# Mutating a minibinder against a Carbonactinospora recombinase domain

The target is a resolvase/invertase-type recombinase catalytic domain-containing protein from Carbonactinospora thermoautotrophica.

Target sequence: MPPLVFGYVRASNVVDAATYVDRLQRAAVCEGMVLVDVFVERDSSHTAFFAMLDRLCFDEAEGVLVLAEQHWDDEFRMLAAQFIDDSGAWLYVVREVEHSS

Starting binder sequence: NSGETERERRKRQLRVSIRFGHQIMDVHSEMIDLEEAGELTKEIAEELLEQLEQIEKDLKEELEKEGLEFEDFDFIFKTIESVRERLLAVIN

In silico complex, binder last:
């Protein structure tokens, strides 16, 4: 059974957000996961992140995908990992690494 | 509730963590935004600290009400401490 996952993206504009979502979708396919929803944060707030946690509390996904190149506040990044873990989910960091050609 | 399962207790804990974690990080976000704009004055930092202290008080009351252990929320309390220290650095 493929794992159901959420994506979490911090992006300052709609074009970047769409790009990041596409990368998460491709990564999910590559890893054999089903990306069921993506939560997008557009400013310094945390509303989308905590909305995602609420849905994790209802077991709607087992994991969360994020992009490595997102610039997170260090305190939030550490807390996000802890909140996701406490919700019973795992965090997977998608890295933009050169693949073998 | 003596009939509560471990899964049900975990969900009560998570709901409390989400509610108060969100409130704390809203204070943190406002602090950071004002600091980056050069607008985080001593007076504003004191107002944010008052909000943070109220959040902490409300959290402790909620944990007692729900019969939840403070040690299971250590990361939340550590986050409060971190934000408090940054605000106090502005005030003092």
């Amino acid at each position: 059974m493929p794992p159901l996952v959420f994506g979490y993206v911090r992006a300052s504009n709609v074009v970047d957000a769409a790009t990041y979502v596409d990368r998460l979708q491709r990564a999910a396919v590559c890893e054999g996961m089903v990306l069921v929803d993506v939560f997008v944060e557009r400013d310094s707030s945390h509303t989308a992140f905590f909305a995602m946690l609420d849905r994790l509390c209802f077991d709607e996904a087992e994991g969360v995908l994020v992009l490595a190149e997102q610039h997170w506040d260090d305190e939030f990044r550490m807390l996000a990992a802890q909140f996701i873990d406490d919700s019973g989910a795992w965090l997977y960091v998608v890295r933009e690494v050169e693949h073998s050609s | 509730n003596s009939g509560e399962t471990e899964r049900e207790r975990r969900k009560r804990q998570l709901r409390v963590s989400i509610r108060f974690g969100h409130q704390i990080m809203d204070v943190h976000s406002e602090m950071i935004d004002l600091e980056e704009a050069g607008e985080l004055t001593k007076e504003i930092a004191e107002e944010l600290l008052e909000q943070l202290e109220q959040i902490e008080k409300d959290l402790k009351e909620e944990l007692e009400k729900e019969g939840l252990e403070f040690e299971d929320f250590d990361f939340i309390f550590k986050t409060i401490e971190s934000v408090r220290e940054r605000l106090l650095a502005v005030i003092n």

All structures and binding effects here are model predictions, and experiments might show something different.

## Step 1: H28F

What does H28F, in the binder's first helix, do to the starting design? It ranks about the same, so the template, meaning the best design so far, stays as it is. Histidine hydrogen-bonds to the target's E75, whereas phenylalanine can only rest against it. The new packing may make up for the lost bond.

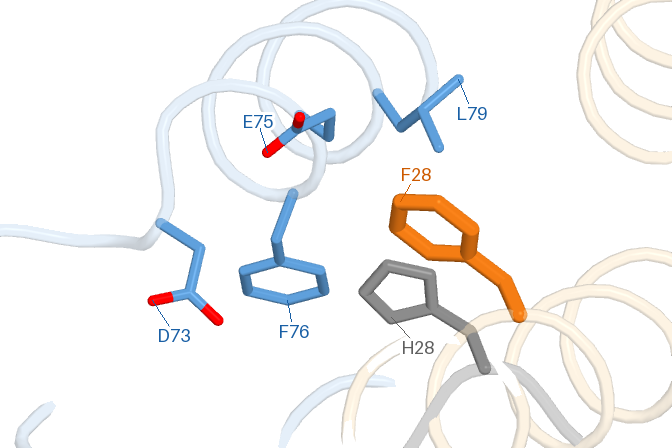
H28F with the target's D73, E75, F76 and L79, showing the old side chain in gray, the new one in orange and target residues in blue. Dashes in these pictures mark polar contacts in a single prediction; the text counts only contacts that most of the models share.

## Step 2: R86K

Does R86K, in the binder's third helix, make a difference? The mutation is predicted to be harmless, but brings no gain and is not kept. Lysine preserves the positive charge and, like arginine, forms a salt bridge with the target's E75. Elsewhere, the binder's F75 loses contact with the target's L79 at no evident cost.

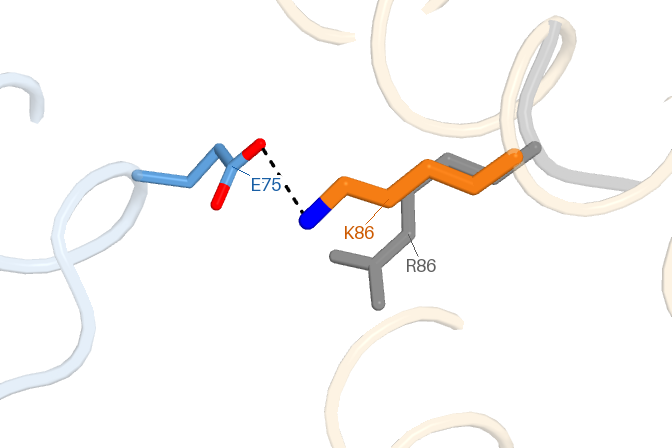
R86K beside the target's E75.

## Step 3: R86E

What if R86E reverses the charge at that position? Predicted binding is essentially unchanged, and the template keeps arginine. The salt bridge gives way to two negative charges close together, binder E86 and target E75, and the binder's M25 slips off the target's F50. Since arginine, lysine and glutamate fare alike, the bridge probably contributes little, perhaps because water screens these charges.

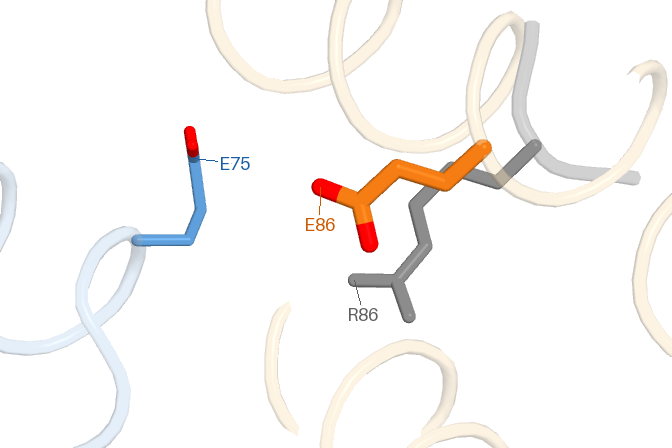
R86E beside the target's E75.

## Step 4: I18L and S29T

How do I18L and S29T fare together in the first helix? The pair ranks level with the template, and neither is carried forward.

Leucine keeps isoleucine's packing on the target's F50 and L53 and also reaches F83. Threonine retains serine's hydrogen bond to the target's H46 and packs against H46 and S44, but loses the bond to the S44 backbone. The binder's M25 gains a backbone hydrogen bond involving target H46 and a contact with target F83. These conservative changes may each be neutral, or they may cancel out.

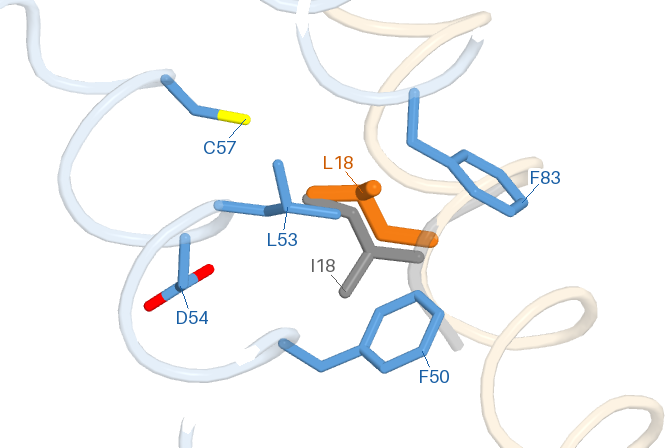
I18L with the target's F50, L53, D54, C57 and F83.

## Step 5: I76V

What comes of shortening a third-helix side chain with I76V? The ranking hardly moves, so isoleucine stays. It packs on the target's F83, while valine, a carbon shorter, makes no lasting contact with the target. This particular hydrophobic contact appears dispensable.

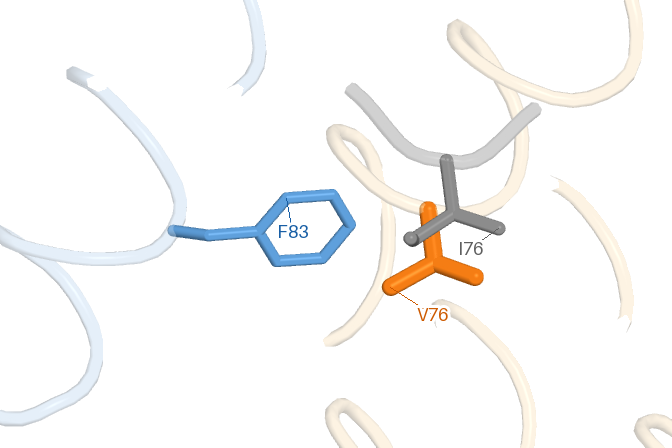
I76V near the target's F83.

## Step 6: F75L

How does the design respond to F75L, also in the third helix? It ranks better and becomes the template. Phenylalanine lies against the target's L79, Q82 and F83; leucine keeps L79 and Q82 but exchanges F83 for M78. A salt bridge also appears between the binder's R10 and the target's D86. Either the altered hydrophobic fit or the new charge pair could account for the gain.

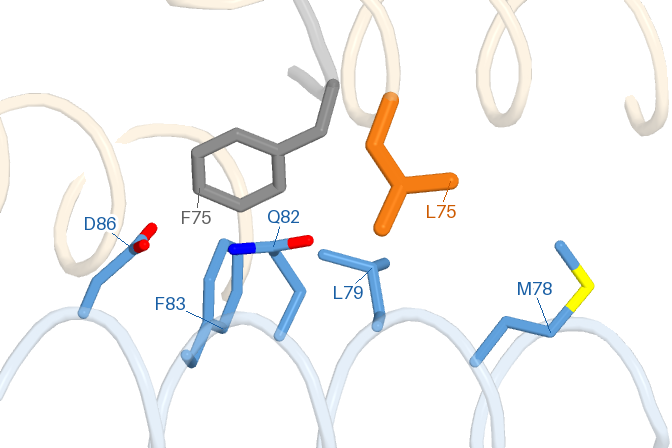
F75L with the target's M78, L79, Q82, F83 and D86.

## Step 7: S17G and I18M

What happens when the neighboring first-helix positions take S17G and I18M? Predicted binding is stronger, and both mutations join L75 in the template.

Serine 17 rests on the target's F83, which glycine only grazes. Methionine 18, longer and more flexible than isoleucine, keeps the target's F50 and L53 and extends to D54. The gain comes even though the binder's R10 and K11 lose salt bridges to the target's D86 and D59, and binder M25 leaves target F50. Methionine may fit the surface better, or glycine may make room, but the step cannot separate their effects.

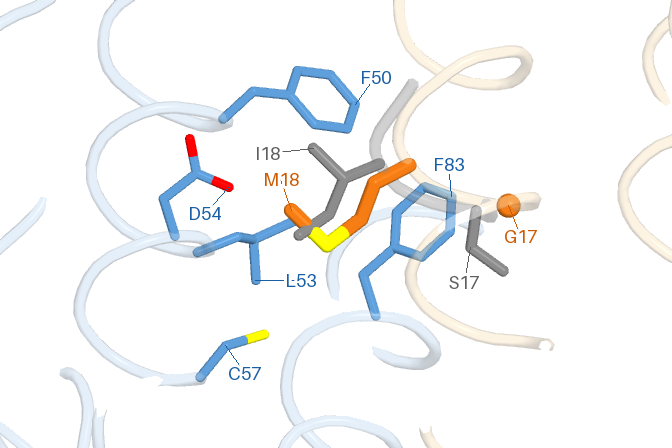
S17G and I18M with the target's F50, L53, D54, C57 and F83.

## Step 8: M25H

What is the effect of M25H, further along the first helix? The design ranks far worse, and methionine is retained. Methionine packs on the target's H46, F76 and L79. Histidine keeps F76 and L79 but loses H46, and the binder's T79 comes away from the target's E75 and L79.

A rigid, polar ring probably suits this largely hydrophobic patch less well than a flexible, nonpolar chain. New polar links, from the binder's R10 to the target's D85 and from binder K11 to the target's C57 backbone, do not compensate.

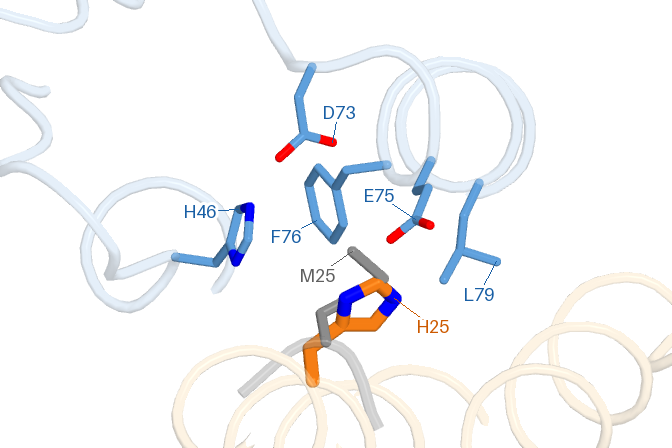
M25H with the target's H46, D73, E75, F76 and L79.

## Step 9: L14Y

How does the first helix take L14Y? This mutation is predicted to be very harmful and is discarded. Leucine packs on the target's C57, D86 and S87. Tyrosine keeps these, adds F83 and hydrogen-bonds to its backbone. The binder's M18 also reaches target F83, and binder R86 pairs with target D73.

These added contacts do not explain the result. The larger ring may strain the fit, but a longer contact list is evidently no guarantee of a better design.

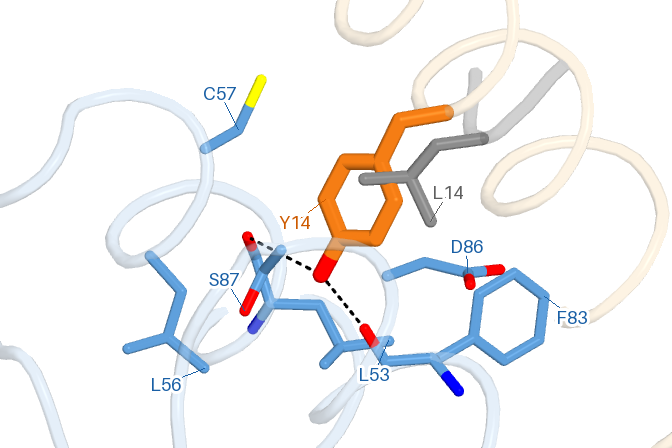
L14Y with the target's L53, L56, C57, F83, D86 and S87.

## Step 10: L75F

What does L75F do now that the binder carries G17 and M18? Predicted binding strengthens, and the new template has F75 alongside those mutations. Phenylalanine gives up leucine's contact with the target's M78, keeps L79 and Q82, and regains F83. The binder's M18 also settles on target F83, and binder H28 hydrogen-bonds to target E75.

This reverses step 6, yet both steps improve the ranking. The preference at position 75 may depend on its surroundings: with G17 and M18 present, the aromatic ring could complete a hydrophobic cluster around the target's F83.

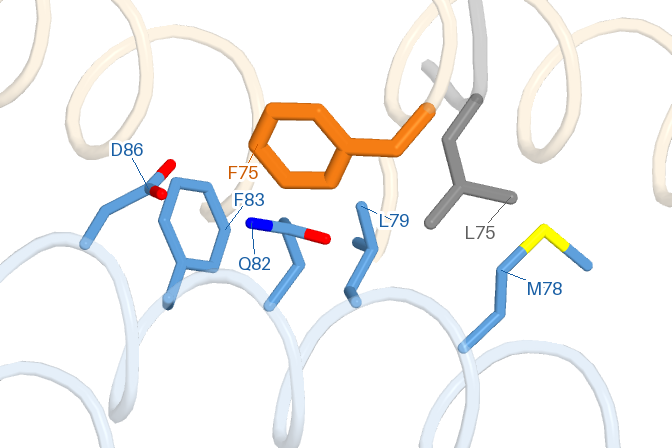
L75F with the target's M78, L79, Q82, F83 and D86.

## Step 11: R15M

Does removing a first-helix charge with R15M matter? There is no appreciable change in rank, and the template stands. Neither arginine nor methionine touches the target consistently, which likely explains why such different side chains are interchangeable.

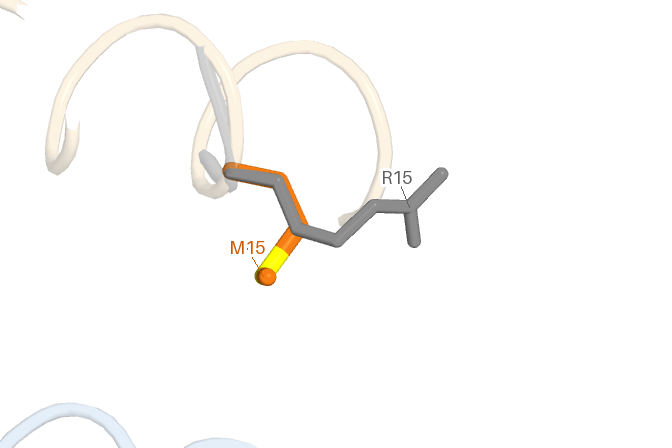
R15M, with no target residue close enough to be drawn.

## Step 12: M18K and S29N

What follows from combining M18K with S29N? Predicted binding is much weaker, so both are dropped. Methionine 18 covers the target's F50, L53, D54 and F83, while lysine holds only L53 and forms no salt bridge with D54. Asparagine 29 keeps the hydrogen bond to the target's H46 and packs on S44 and H46, but loses the bond to the S44 backbone. The binder's I76 also leaves target F83.

A charge in a hydrophobic site is the likelier cause, since step 4 loses the same backbone bond without penalty. Neither mutation is tested alone, however.

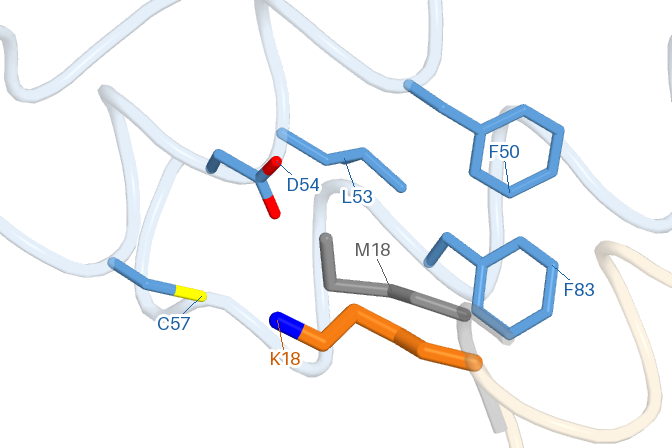
M18K with the target's F50, L53, D54, C57 and F83.

## Step 13: M18F and S82F

How do two phenylalanines, M18F in the first helix and S82F in the third, compare with the template? They rank far worse and are not adopted. F18 keeps the target's F50, L53 and F83 and trades D54 for C57. F82 still touches the target's E75 but cannot make serine's hydrogen bond.

Elsewhere, the binder's L14 loses target F83 and S87, and binder H28 loses its bond to target D73, while binder H22 and D26 gain contacts with target H46. This rearrangement suggests that added bulk shifts the binder, though either ring could be responsible.

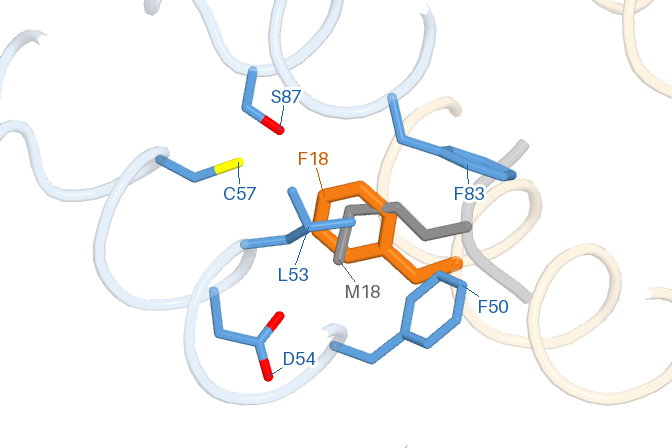
M18F with the target's F50, L53, D54, C57, F83 and S87.

## Step 14: H28F

What does H28F do in the present template? It is predicted to be harmless but no help, so histidine remains. Here histidine both packs on and hydrogen-bonds to the target's D73 and E75, and phenylalanine preserves only the packing. As in step 1, the polar character of this ring seems optional.

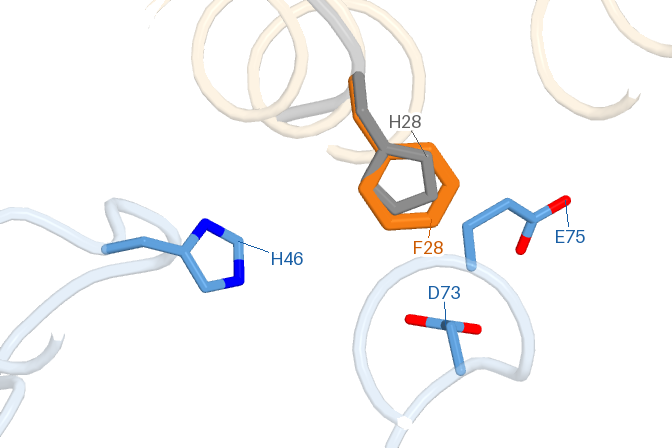
H28F with the target's H46, D73 and E75.

## Step 15: K78A

What is the result of trimming a third-helix side chain with K78A? Predicted binding stays about the same, and the template is unchanged. Lysine only brushes the target's M78, so alanine, with no stable contact, probably gives up little. The salt bridge between the binder's R7 and the target's D59 also disappears without an evident penalty.

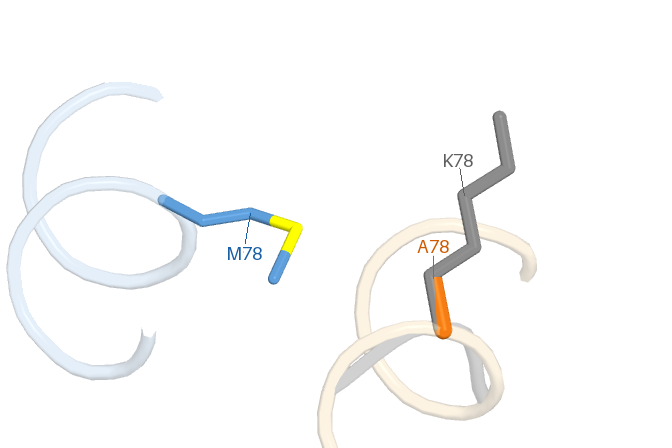
K78A near the target's M78.

## Step 16: L14G and S82T

How does the binder fare with L14G and S82T together? It ranks far worse, and the pair is rejected. In the template, L14 packs on the target's C57, F83, D86 and S87, while S82 touches and hydrogen-bonds to the target's E75. The mutant cannot be placed reliably on the target, so its contacts are unknown.

Glycine removes the hydrophobic side chain and tends to destabilize helices, making it the likelier cause. Threonine keeps a hydroxyl, but its extra methyl group could also play a part.

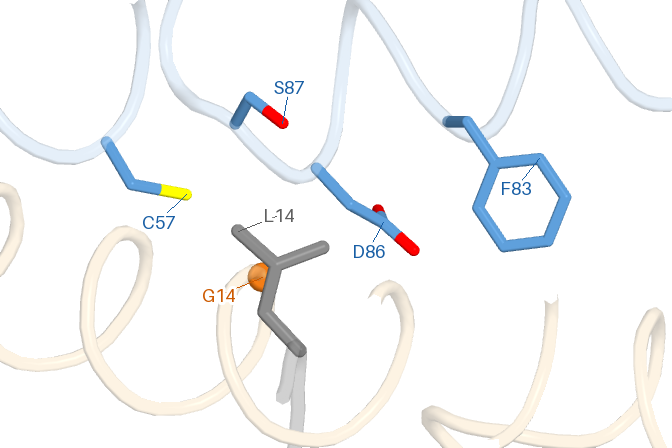
L14G with the target's C57, F83, D86 and S87.

## The resulting design

The best design is the template from step 10. It differs from the start only by S17G and I18M, ranks far better, and has a confidently predicted interface.

Final binder sequence: NSGETERERRKRQLRVGMRFGHQIMDVHSEMIDLEEAGELTKEIAEELLEQLEQIEKDLKEELEKEGLEFEDFDFIFKTIESVRERLLAVIN

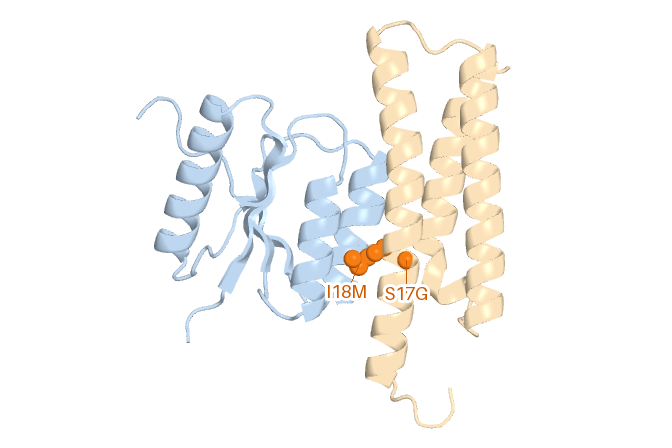
The whole final complex, with the target in pale blue, the binder in pale orange and side chains that differ from the start as orange spheres.

## What this target wants from a binder

The predictions favor well-fitted nonpolar side chains over the target's F50, L53, C57, F76, L79 and F83. Binder positions 14, 18 and 25 appear to carry this interface, with leucine at 14, methionine at 18 paired with glycine at 17, and methionine at 25. In that setting, phenylalanine is preferred to leucine at 75.

The polar edge looks more forgiving. Binder position 28 accepts histidine or phenylalanine, 86 accepts either charge, and 15, 76 and 78 tolerate the substitutions tried. The binder's S29 and S82 hydrogen-bond to the target's S44 and H46 and to its E75, respectively. Small hydroxyl side chains are a reasonable choice at both, though neither position is tested alone.

The predictions argue most clearly against tyrosine at 14 and histidine at 25. Glycine at 14 and lysine or phenylalanine at 18 are also best avoided, with the caveat that each is seen only alongside another mutation. Overall, the predictions favor a good hydrophobic fit over extra salt bridges or hydrogen bonds.